The target was a HicB-like antitoxin domain-containing protein from Bacillota: MQKLFYPAIFHKAEEGGFWITFPDIPECMTQGDDMQQSYEMAVEALGLALASREEEKQEIPAPSEPCKFKVSDDEFCVVIEFDMLAYKKRTNSKAVKKTLSIPEWLNEEASALGINFSQVLQEALMQKVGIK

The starting binder was a 121-residue nanobody: QVQLQESGGGLVQAGGSLRLSCAASGRIDSIIFSGWYRQAPGKERELVATIGIYDGTYYADSVRGRFTIARDNAKNTVYLQMNSLNPEDTAVYYCNALARLRDGSYIHEYWGQGTQVTVSS

Folding the sequences together gives this model.
Amino acid sequence: MQKLFYPAIFHKAEEGGFWITFPDIPECMTQGDDMQQSYEMAVEALGLALASREEEKQEIPAPSEPCKFKVSDDEFCVVIEFDMLAYKKRTNSKAVKKTLSIPEWLNEEASALGINFSQVLQEALMQKVGIK
Amino acid sequence: QVQLQESGGGLVQAGGSLRLSCAASGRIDSIIFSGWYRQAPGKERELVATIGIYDGTYYADSVRGRFTIARDNAKNTVYLQMNSLNPEDTAVYYCNALARLRDGSYIHEYWGQGTQVTVSS
Repeated sequence: MQKLFYPAIFHKAEEGGFWITFPDIPECMTQGDDMQQSYEMAVEALGLALASREEEKQEIPAPSEPCKFKVSDDEFCVVIEFDMLAYKKRTNSKAVKKTLSIPEWLNEEASALGINFSQVLQEALMQKVGIK
Repeated sequence: QVQLQESGGGLVQAGGSLRLSCAASGRIDSIIFSGWYRQAPGKERELVATIGIYDGTYYADSVRGRFTIARDNAKNTVYLQMNSLNPEDTAVYYCNALARLRDGSYIHEYWGQGTQVTVSS
């Protein structure tokens, strides 16, 4: 999977810190109290917005070229890296063990077919949480 | 100071349509409309639709295909066309924007006061 690099516009805020917008992703807006927190909030907001779009089967827009944006003296462009696979690994990558019960006839039929129970369960759960 | 004023709300029968407007006033140097939110009684405010500086749009699943967001930069106004309304769309609708005044160097977040939309069955 490839990494994507989205431009973010950092706008100086009256209370200190920055408001952050993403020209390519209009719903993605956040703020931070200083430069470090603002960068961290931008990375998190970008990840949440793009993961939400993917889950809702909406288009993931191609990143714009950063040099095409005019900025005021109190604004600047920061390129934010996004990697969907890394995001998913970071947010839900640990395997946990669950003990479950299923009807005996179903266990026998599925086992006879060589079905990977963990894989089927994961696929079904991903579908259900994505529908939400 | 920027003021956002919503209009176009009201009572409508299910299946009907409304068009909301959000006009920004003030000595504005620059403005970015983020979009429309709504809040039904006893619920949290939720995002409805957004429009970007290059007219890219986003819609919540519950309204996609029924609502259309558009803006008129000459009038500093954003519109929400709401079609095929159902009772679940009943809420106070708010617009939201970031703006900078001509006399100020810093950007601020602004919210409108809200406009009621009521959809009867």

The site combined target strand residues, including His11, Trp19 and Met29, with loops bearing Glu14, Pro23, Pro26, Glu27 and Phe69. The nanobody met it chiefly through its CDR2 and CDR3 loops. Residues are numbered sequentially along each chain, not by an antibody scheme. All structures and binding effects described here were computed, not measured.

Once T50D, Y54F and Y58T were made, the predicted interaction was severely undermined. Binder Thr50 had hydrogen-bonded to the target's Glu27 backbone, Tyr54 had rested on its Pro23 and Phe69, and Tyr58 had bonded to its Glu56. The mutant could not be placed reliably. An aspartate near Glu27 may have been repelled, although no replacement was tested alone.

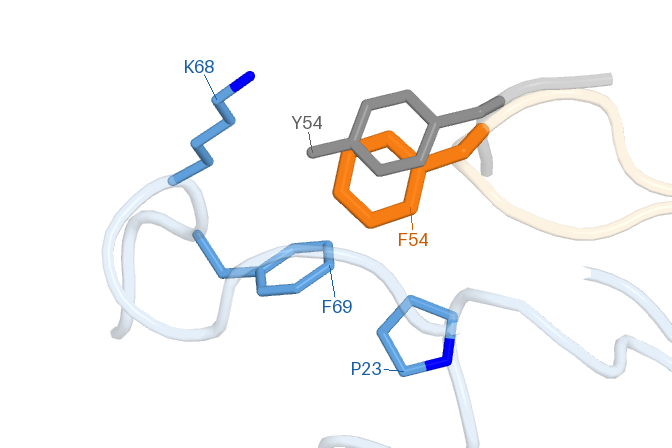
Y54F on the earlier pose near target Pro23, Lys68 and Phe69, with the old side chain gray, the new orange and target residues blue. The close-ups each come from a single predicted structure, whose polar contacts are dashed; only those that persist from model to model count as bonds in the text.

Within the binder, I32T, L98I and Y106R greatly decreased predicted affinity. Binder Leu98 had covered target Trp19 and Met29, while Tyr106 had lain along target residues 12 to 14. Without a dependable model of the mutant complex, the cause remained open.

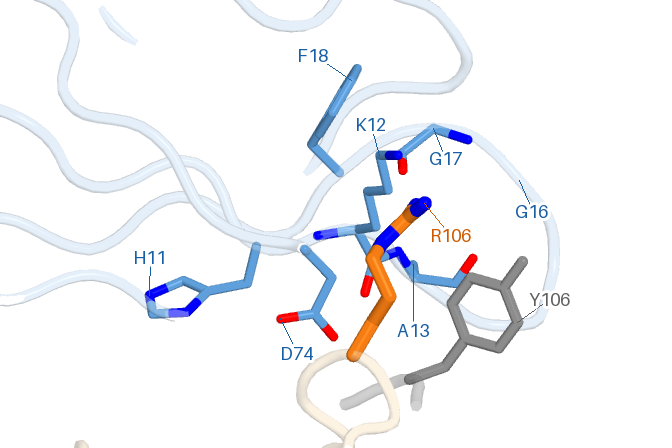
Y106R on the earlier pose near target His11, Lys12 and Ala13.

With Y54I and G56S, the modelled complex became more stable. Binder Ile54 kept the tyrosine's nonpolar contacts with target Pro23 and Phe69. Ser56, replacing a glycine that made little contact, hydrogen-bonded to the target's Pro23 backbone and leaned on its Pro26, plausibly anchoring CDR2. Binder Ser105 also gained a bond to target Asp74. Both replacements were kept.

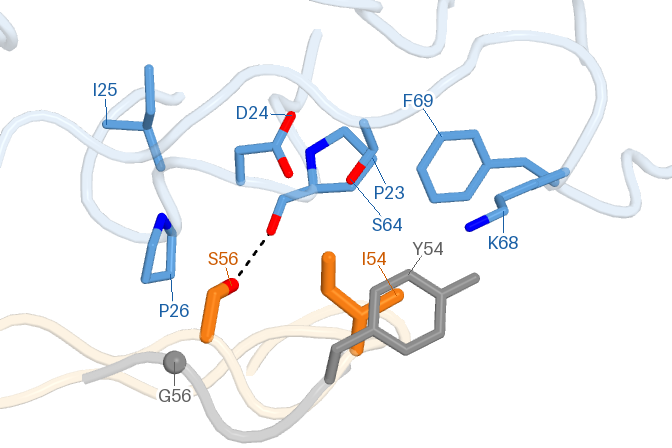
Y54I and G56S near target Pro23, Pro26 and Phe69.

Once I32M, Y106I and I107L were added, the computed interaction weakened sharply. The original side chains had together covered target residues 11 to 14 and Trp19. The mutant had no trustworthy pose, suggesting that hydrophobic character alone did not ensure a fit.

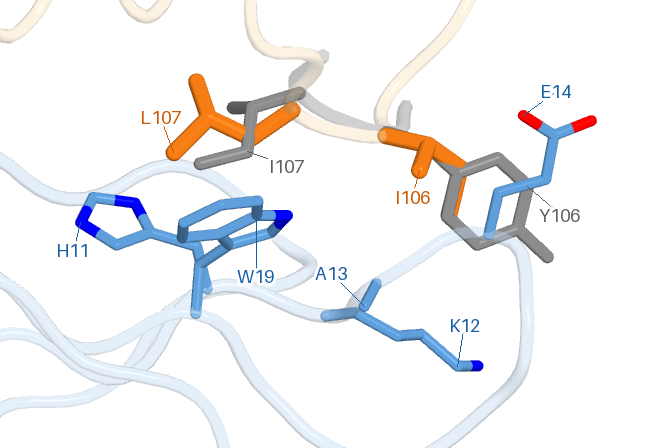
Y106I and I107L near target His11, Lys12, Glu14 and Trp19.

The replacements F33N, S105G and I107A greatly increased predicted affinity and were carried forward. Binder Asn33 exchanged phenylalanine's packing on target Pro26 and Met29 for a hydrogen bond to the Pro26 backbone. Ala107 lost contact with target Trp19 but restored the starting design's backbone bond to target Lys12, while Gly105 gave up the bond to target Asp74. Smaller side chains may have eased the approach to the target backbone, though their contributions could not be separated.

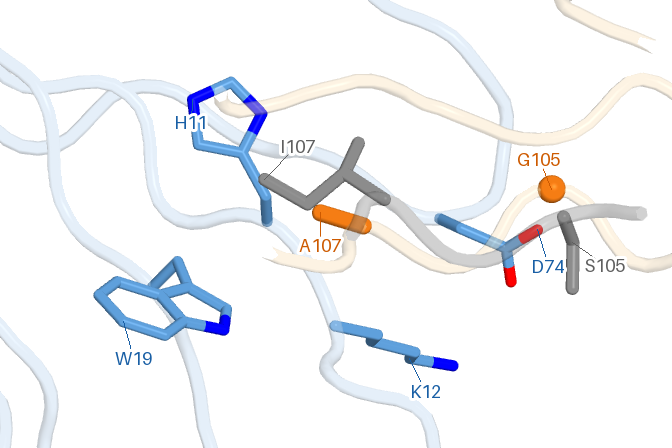
I107A and S105G near target His11, Lys12, Trp19 and Asp74.

When the binder acquired I54L and T57Y, the modelled complex was less stable than with the best design so far. Leucine still met target Pro23 and Phe69, and tyrosine, like threonine, only grazed target Pro26 and Arg53. These contacts did not explain the loss.

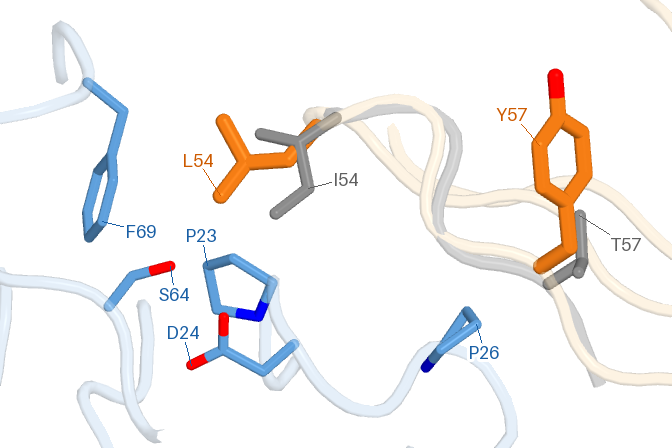
I54L and T57Y near target Pro23, Pro26 and Phe69.

Making N33S, R100Y and Y106K badly undermined the predicted interaction, leaving no credible pose. The mutant lacked both the asparagine that had bonded to target Pro26 and the arginine that had formed a salt bridge with target Glu75. Either loss could have mattered, as could removal of the binder's Tyr106 ring.

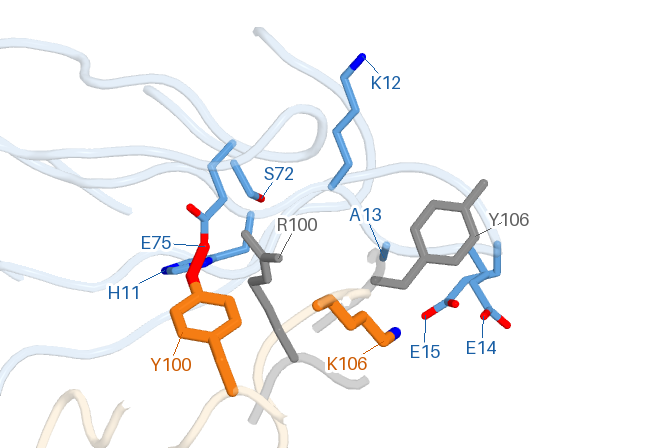
Y106K and R100Y near target Lys12, Glu14 and Glu75.

Within CDR2, G52Q, Y58F and Y59F decreased expected affinity. Binder Gln52 gained a hydrogen bond to the target's Phe22 backbone and packed against its Pro23 and Pro26, while both phenylalanines kept the tyrosines' contacts. The added contacts may have hidden a cost in loop strain or lost hydroxyl groups.

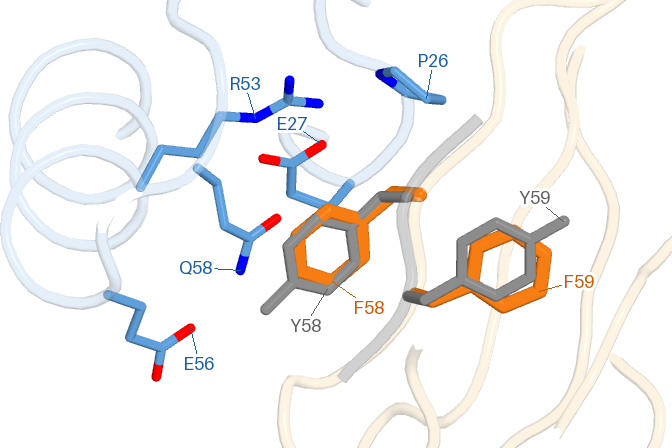
Y58F and Y59F near target Glu27, Glu56 and Gln58.

With G52P and R100N, the complex was predicted to be far less stable, and its geometry was uncertain. Proline may have distorted CDR2, and a short, neutral asparagine could not reproduce the salt bridge from binder Arg100 to target Glu75.

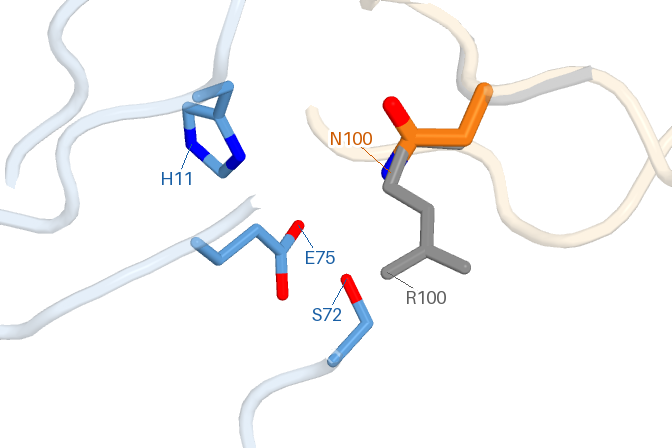
R100N on the earlier pose near target His11, Ser72 and Glu75.

Once G104T and Y106R were made, the predicted interaction was strengthened, and both were retained. Where glycine had only brushed target Asp74, binder Thr104 hydrogen-bonded to and packed against target Glu14. Binder Leu101 and His108 also closed onto Glu14, and His108 bonded to target Glu15. Arg106 preserved the tyrosine's packing despite the like charge of target Lys12. Y106R had earlier appeared in a much poorer mutant, a reminder that a combined result does not judge each replacement.

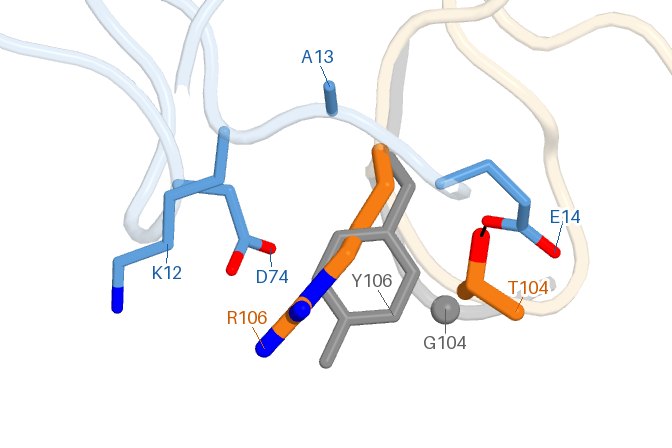
Y106R and G104T near target Lys12, Ala13, Glu14 and Asp74.

The pair L98F and E109V lowered computed affinity. Binder Phe98 reached beyond target Trp19 and Met29 to His11 and Thr21, and Val109 stayed on Trp19. However, binder Ile32 left Thr21 and Thr104 lost its bond to target Glu14, suggesting that the larger ring displaced its neighbors.

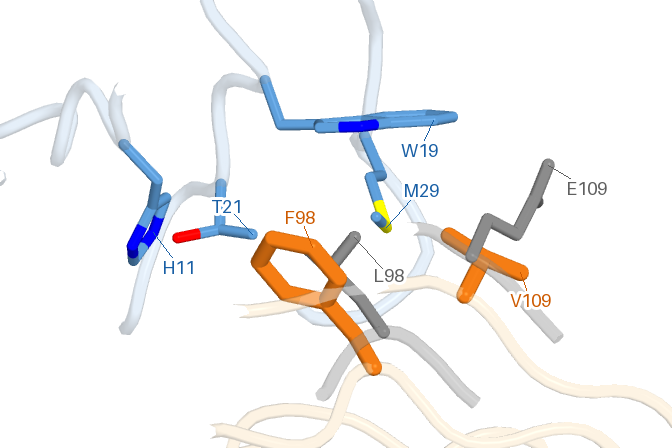
L98F and E109V near target His11, Trp19, Thr21 and Met29.

A binder carrying Y58R and T104K was expected to form a much less stable complex. It gave up the hydroxyl groups that had bonded to target Glu56 and Glu14, and no reliable pose emerged. Positive charges near these acidic residues apparently did not compensate.

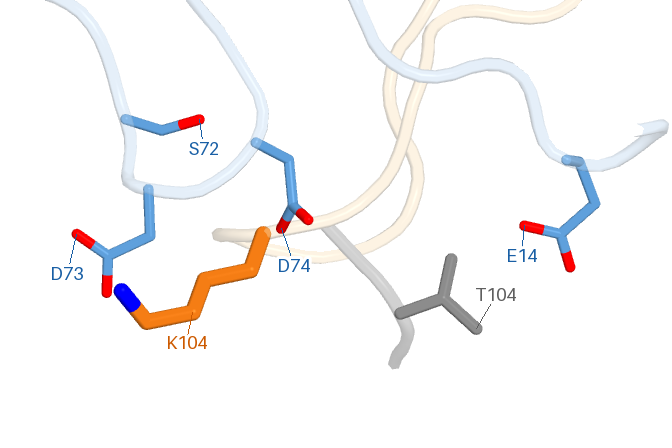
T104K on the earlier pose near target Glu14 and Asp74.

Once R100E and G105Y were introduced, the modelled interaction weakened. Binder Glu100 hydrogen-bonded to target His11, but probably repelled target Glu75, arginine's former partner. Tyr105, like glycine, made little contact, and binder Leu101 and Thr104 withdrew from target Glu14.

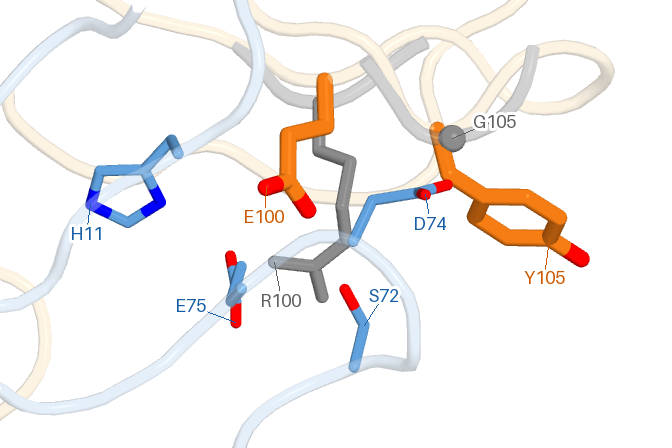
R100E and G105Y near target His11, Asp74 and Glu75.

Within the binder, Y59R and T104I sharply reduced predicted affinity. Arg59 kept the backbone bond to target Gln58, but Ile104, lacking threonine's hydroxyl, no longer held target Glu14. Binder Leu101 also left Glu14 and His108 lost its bond to target Glu15, consistent with a loosened CDR3.

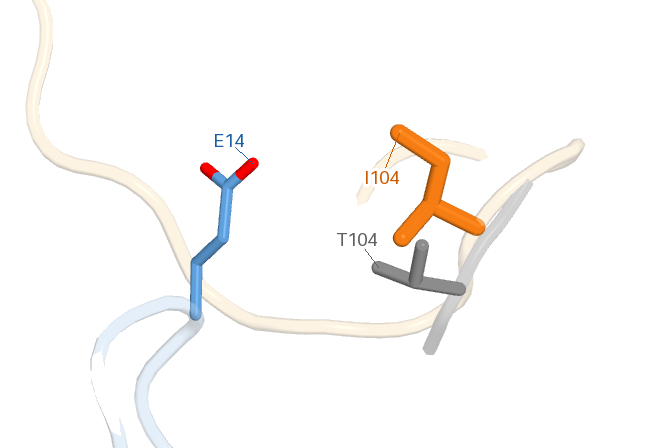
T104I near target Glu14.

With L98V and E109I, the computed complex became far less stable. Binder Ile109 remained on target Trp19, but Val98 reached only target Met29, and packing around target Glu14 thinned. Valine was probably too short to span the patch that leucine had covered.

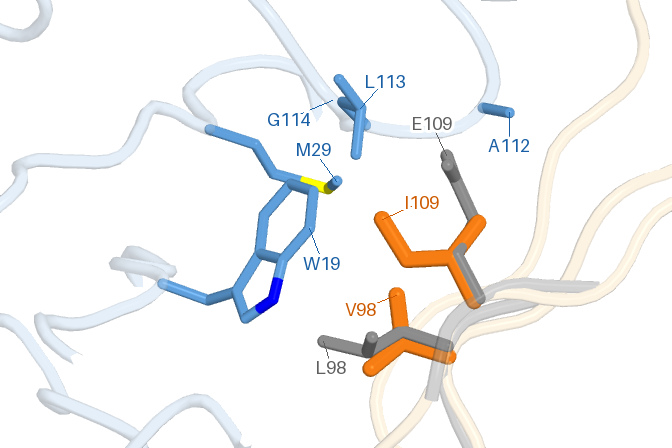
L98V and E109I near target Trp19 and Met29, with the old binder laid onto the new pose.

Making T50K and G52K severely undermined the predicted interaction, and the mutant could not be positioned with confidence. Binder Thr50 had fitted against target Pro26 and bonded to the Glu27 backbone, with Gly52 nearby. Two long lysines may have crowded this surface despite its negative charge.

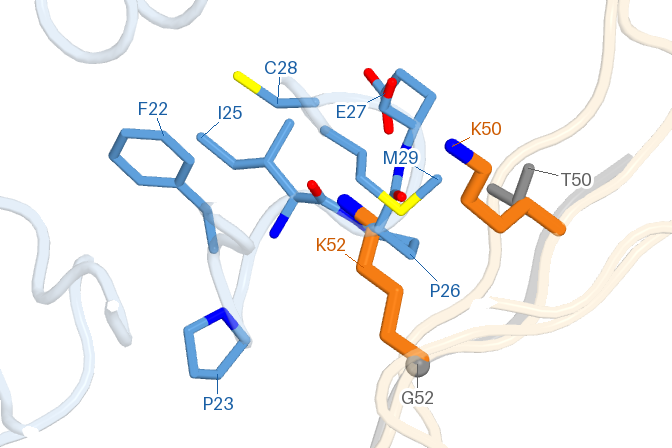
G52K and T50K on the earlier pose near target Pro26, Glu27 and Met29.

The replacements I54Q and T104R decreased expected affinity. Polar Gln54 lost isoleucine's packing on target Pro23 and Phe69. Binder Arg104 formed a salt bridge with target Glu14 in place of threonine's hydrogen bond and packing, but this apparently did not offset the losses.

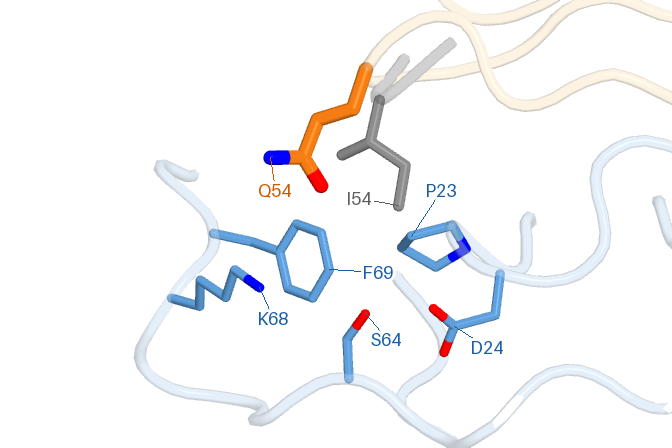
I54Q near target Pro23, Lys68 and Phe69.

When the binder acquired S34A, I53E and R102S, the modelled complex was about as stable as before, and the mutant was not kept. Binder positions 34 and 102 made no lasting target contact in either form. Glu53 gained a hydrogen bond to target Thr21, perhaps balanced by lost packing of binder Ile32 on Thr21 and binder Ser56 on target Asp24.

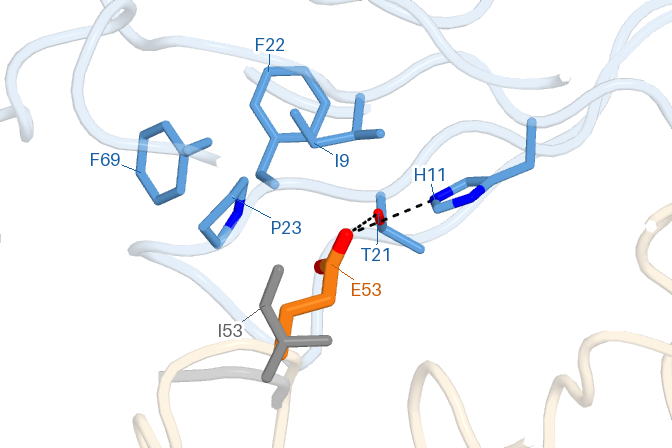
I53E near target Thr21, Pro23 and Phe69.

The best design overall carried F33N, Y54I, G56S, G104T, S105G, Y106R and I107A. Its interface was confidently modelled, and it was predicted to bind far better than the starting nanobody.

Its sequence was: QVQLQESGGGLVQAGGSLRLSCAASGRIDSIINSGWYRQAPGKERELVATIGIIDSTYYADSVRGRFTIARDNAKNTVYLQMNSLNPEDTAVYYCNALARLRDTGRAHEYWGQGTQVTVSS

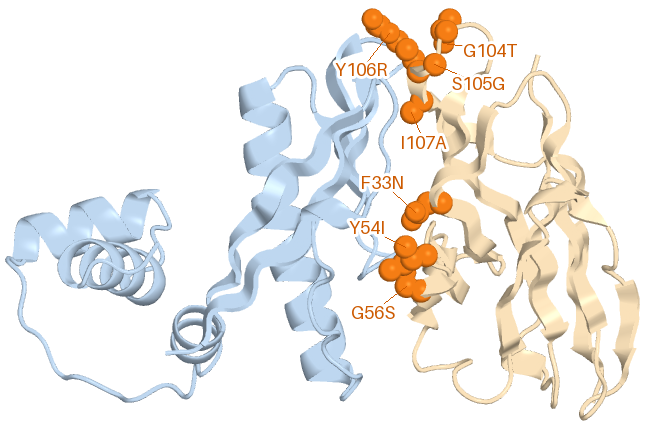
The final complex, with the target pale blue, the binder pale orange and side chains differing from the start as orange spheres.

The predictions favored a binder that hydrogen-bonded to the target backbone, using compact polar side chains at Asn33, Thr50 and Ser56 and the main chain of a small Ala107. They favored medium-sized aliphatic residues on the nonpolar patches: Ile54 on target Pro23 and Phe69, and Leu98 across target Trp19 and Met29. The target's acidic groups were best met by specific binder partners, Glu75 by Arg100, Glu14 by Thr104, Glu15 by His108 and Glu56 by Tyr58. Because replacements always came in groups, these preferences remain inferences. On that basis, the changes to avoid in the binder were charge at 50, anything tried in place of Gly52, a polar residue at 54, a larger or smaller one at 98, loss of the positive charge at 100, and loss of the hydroxyl at 58 or 104.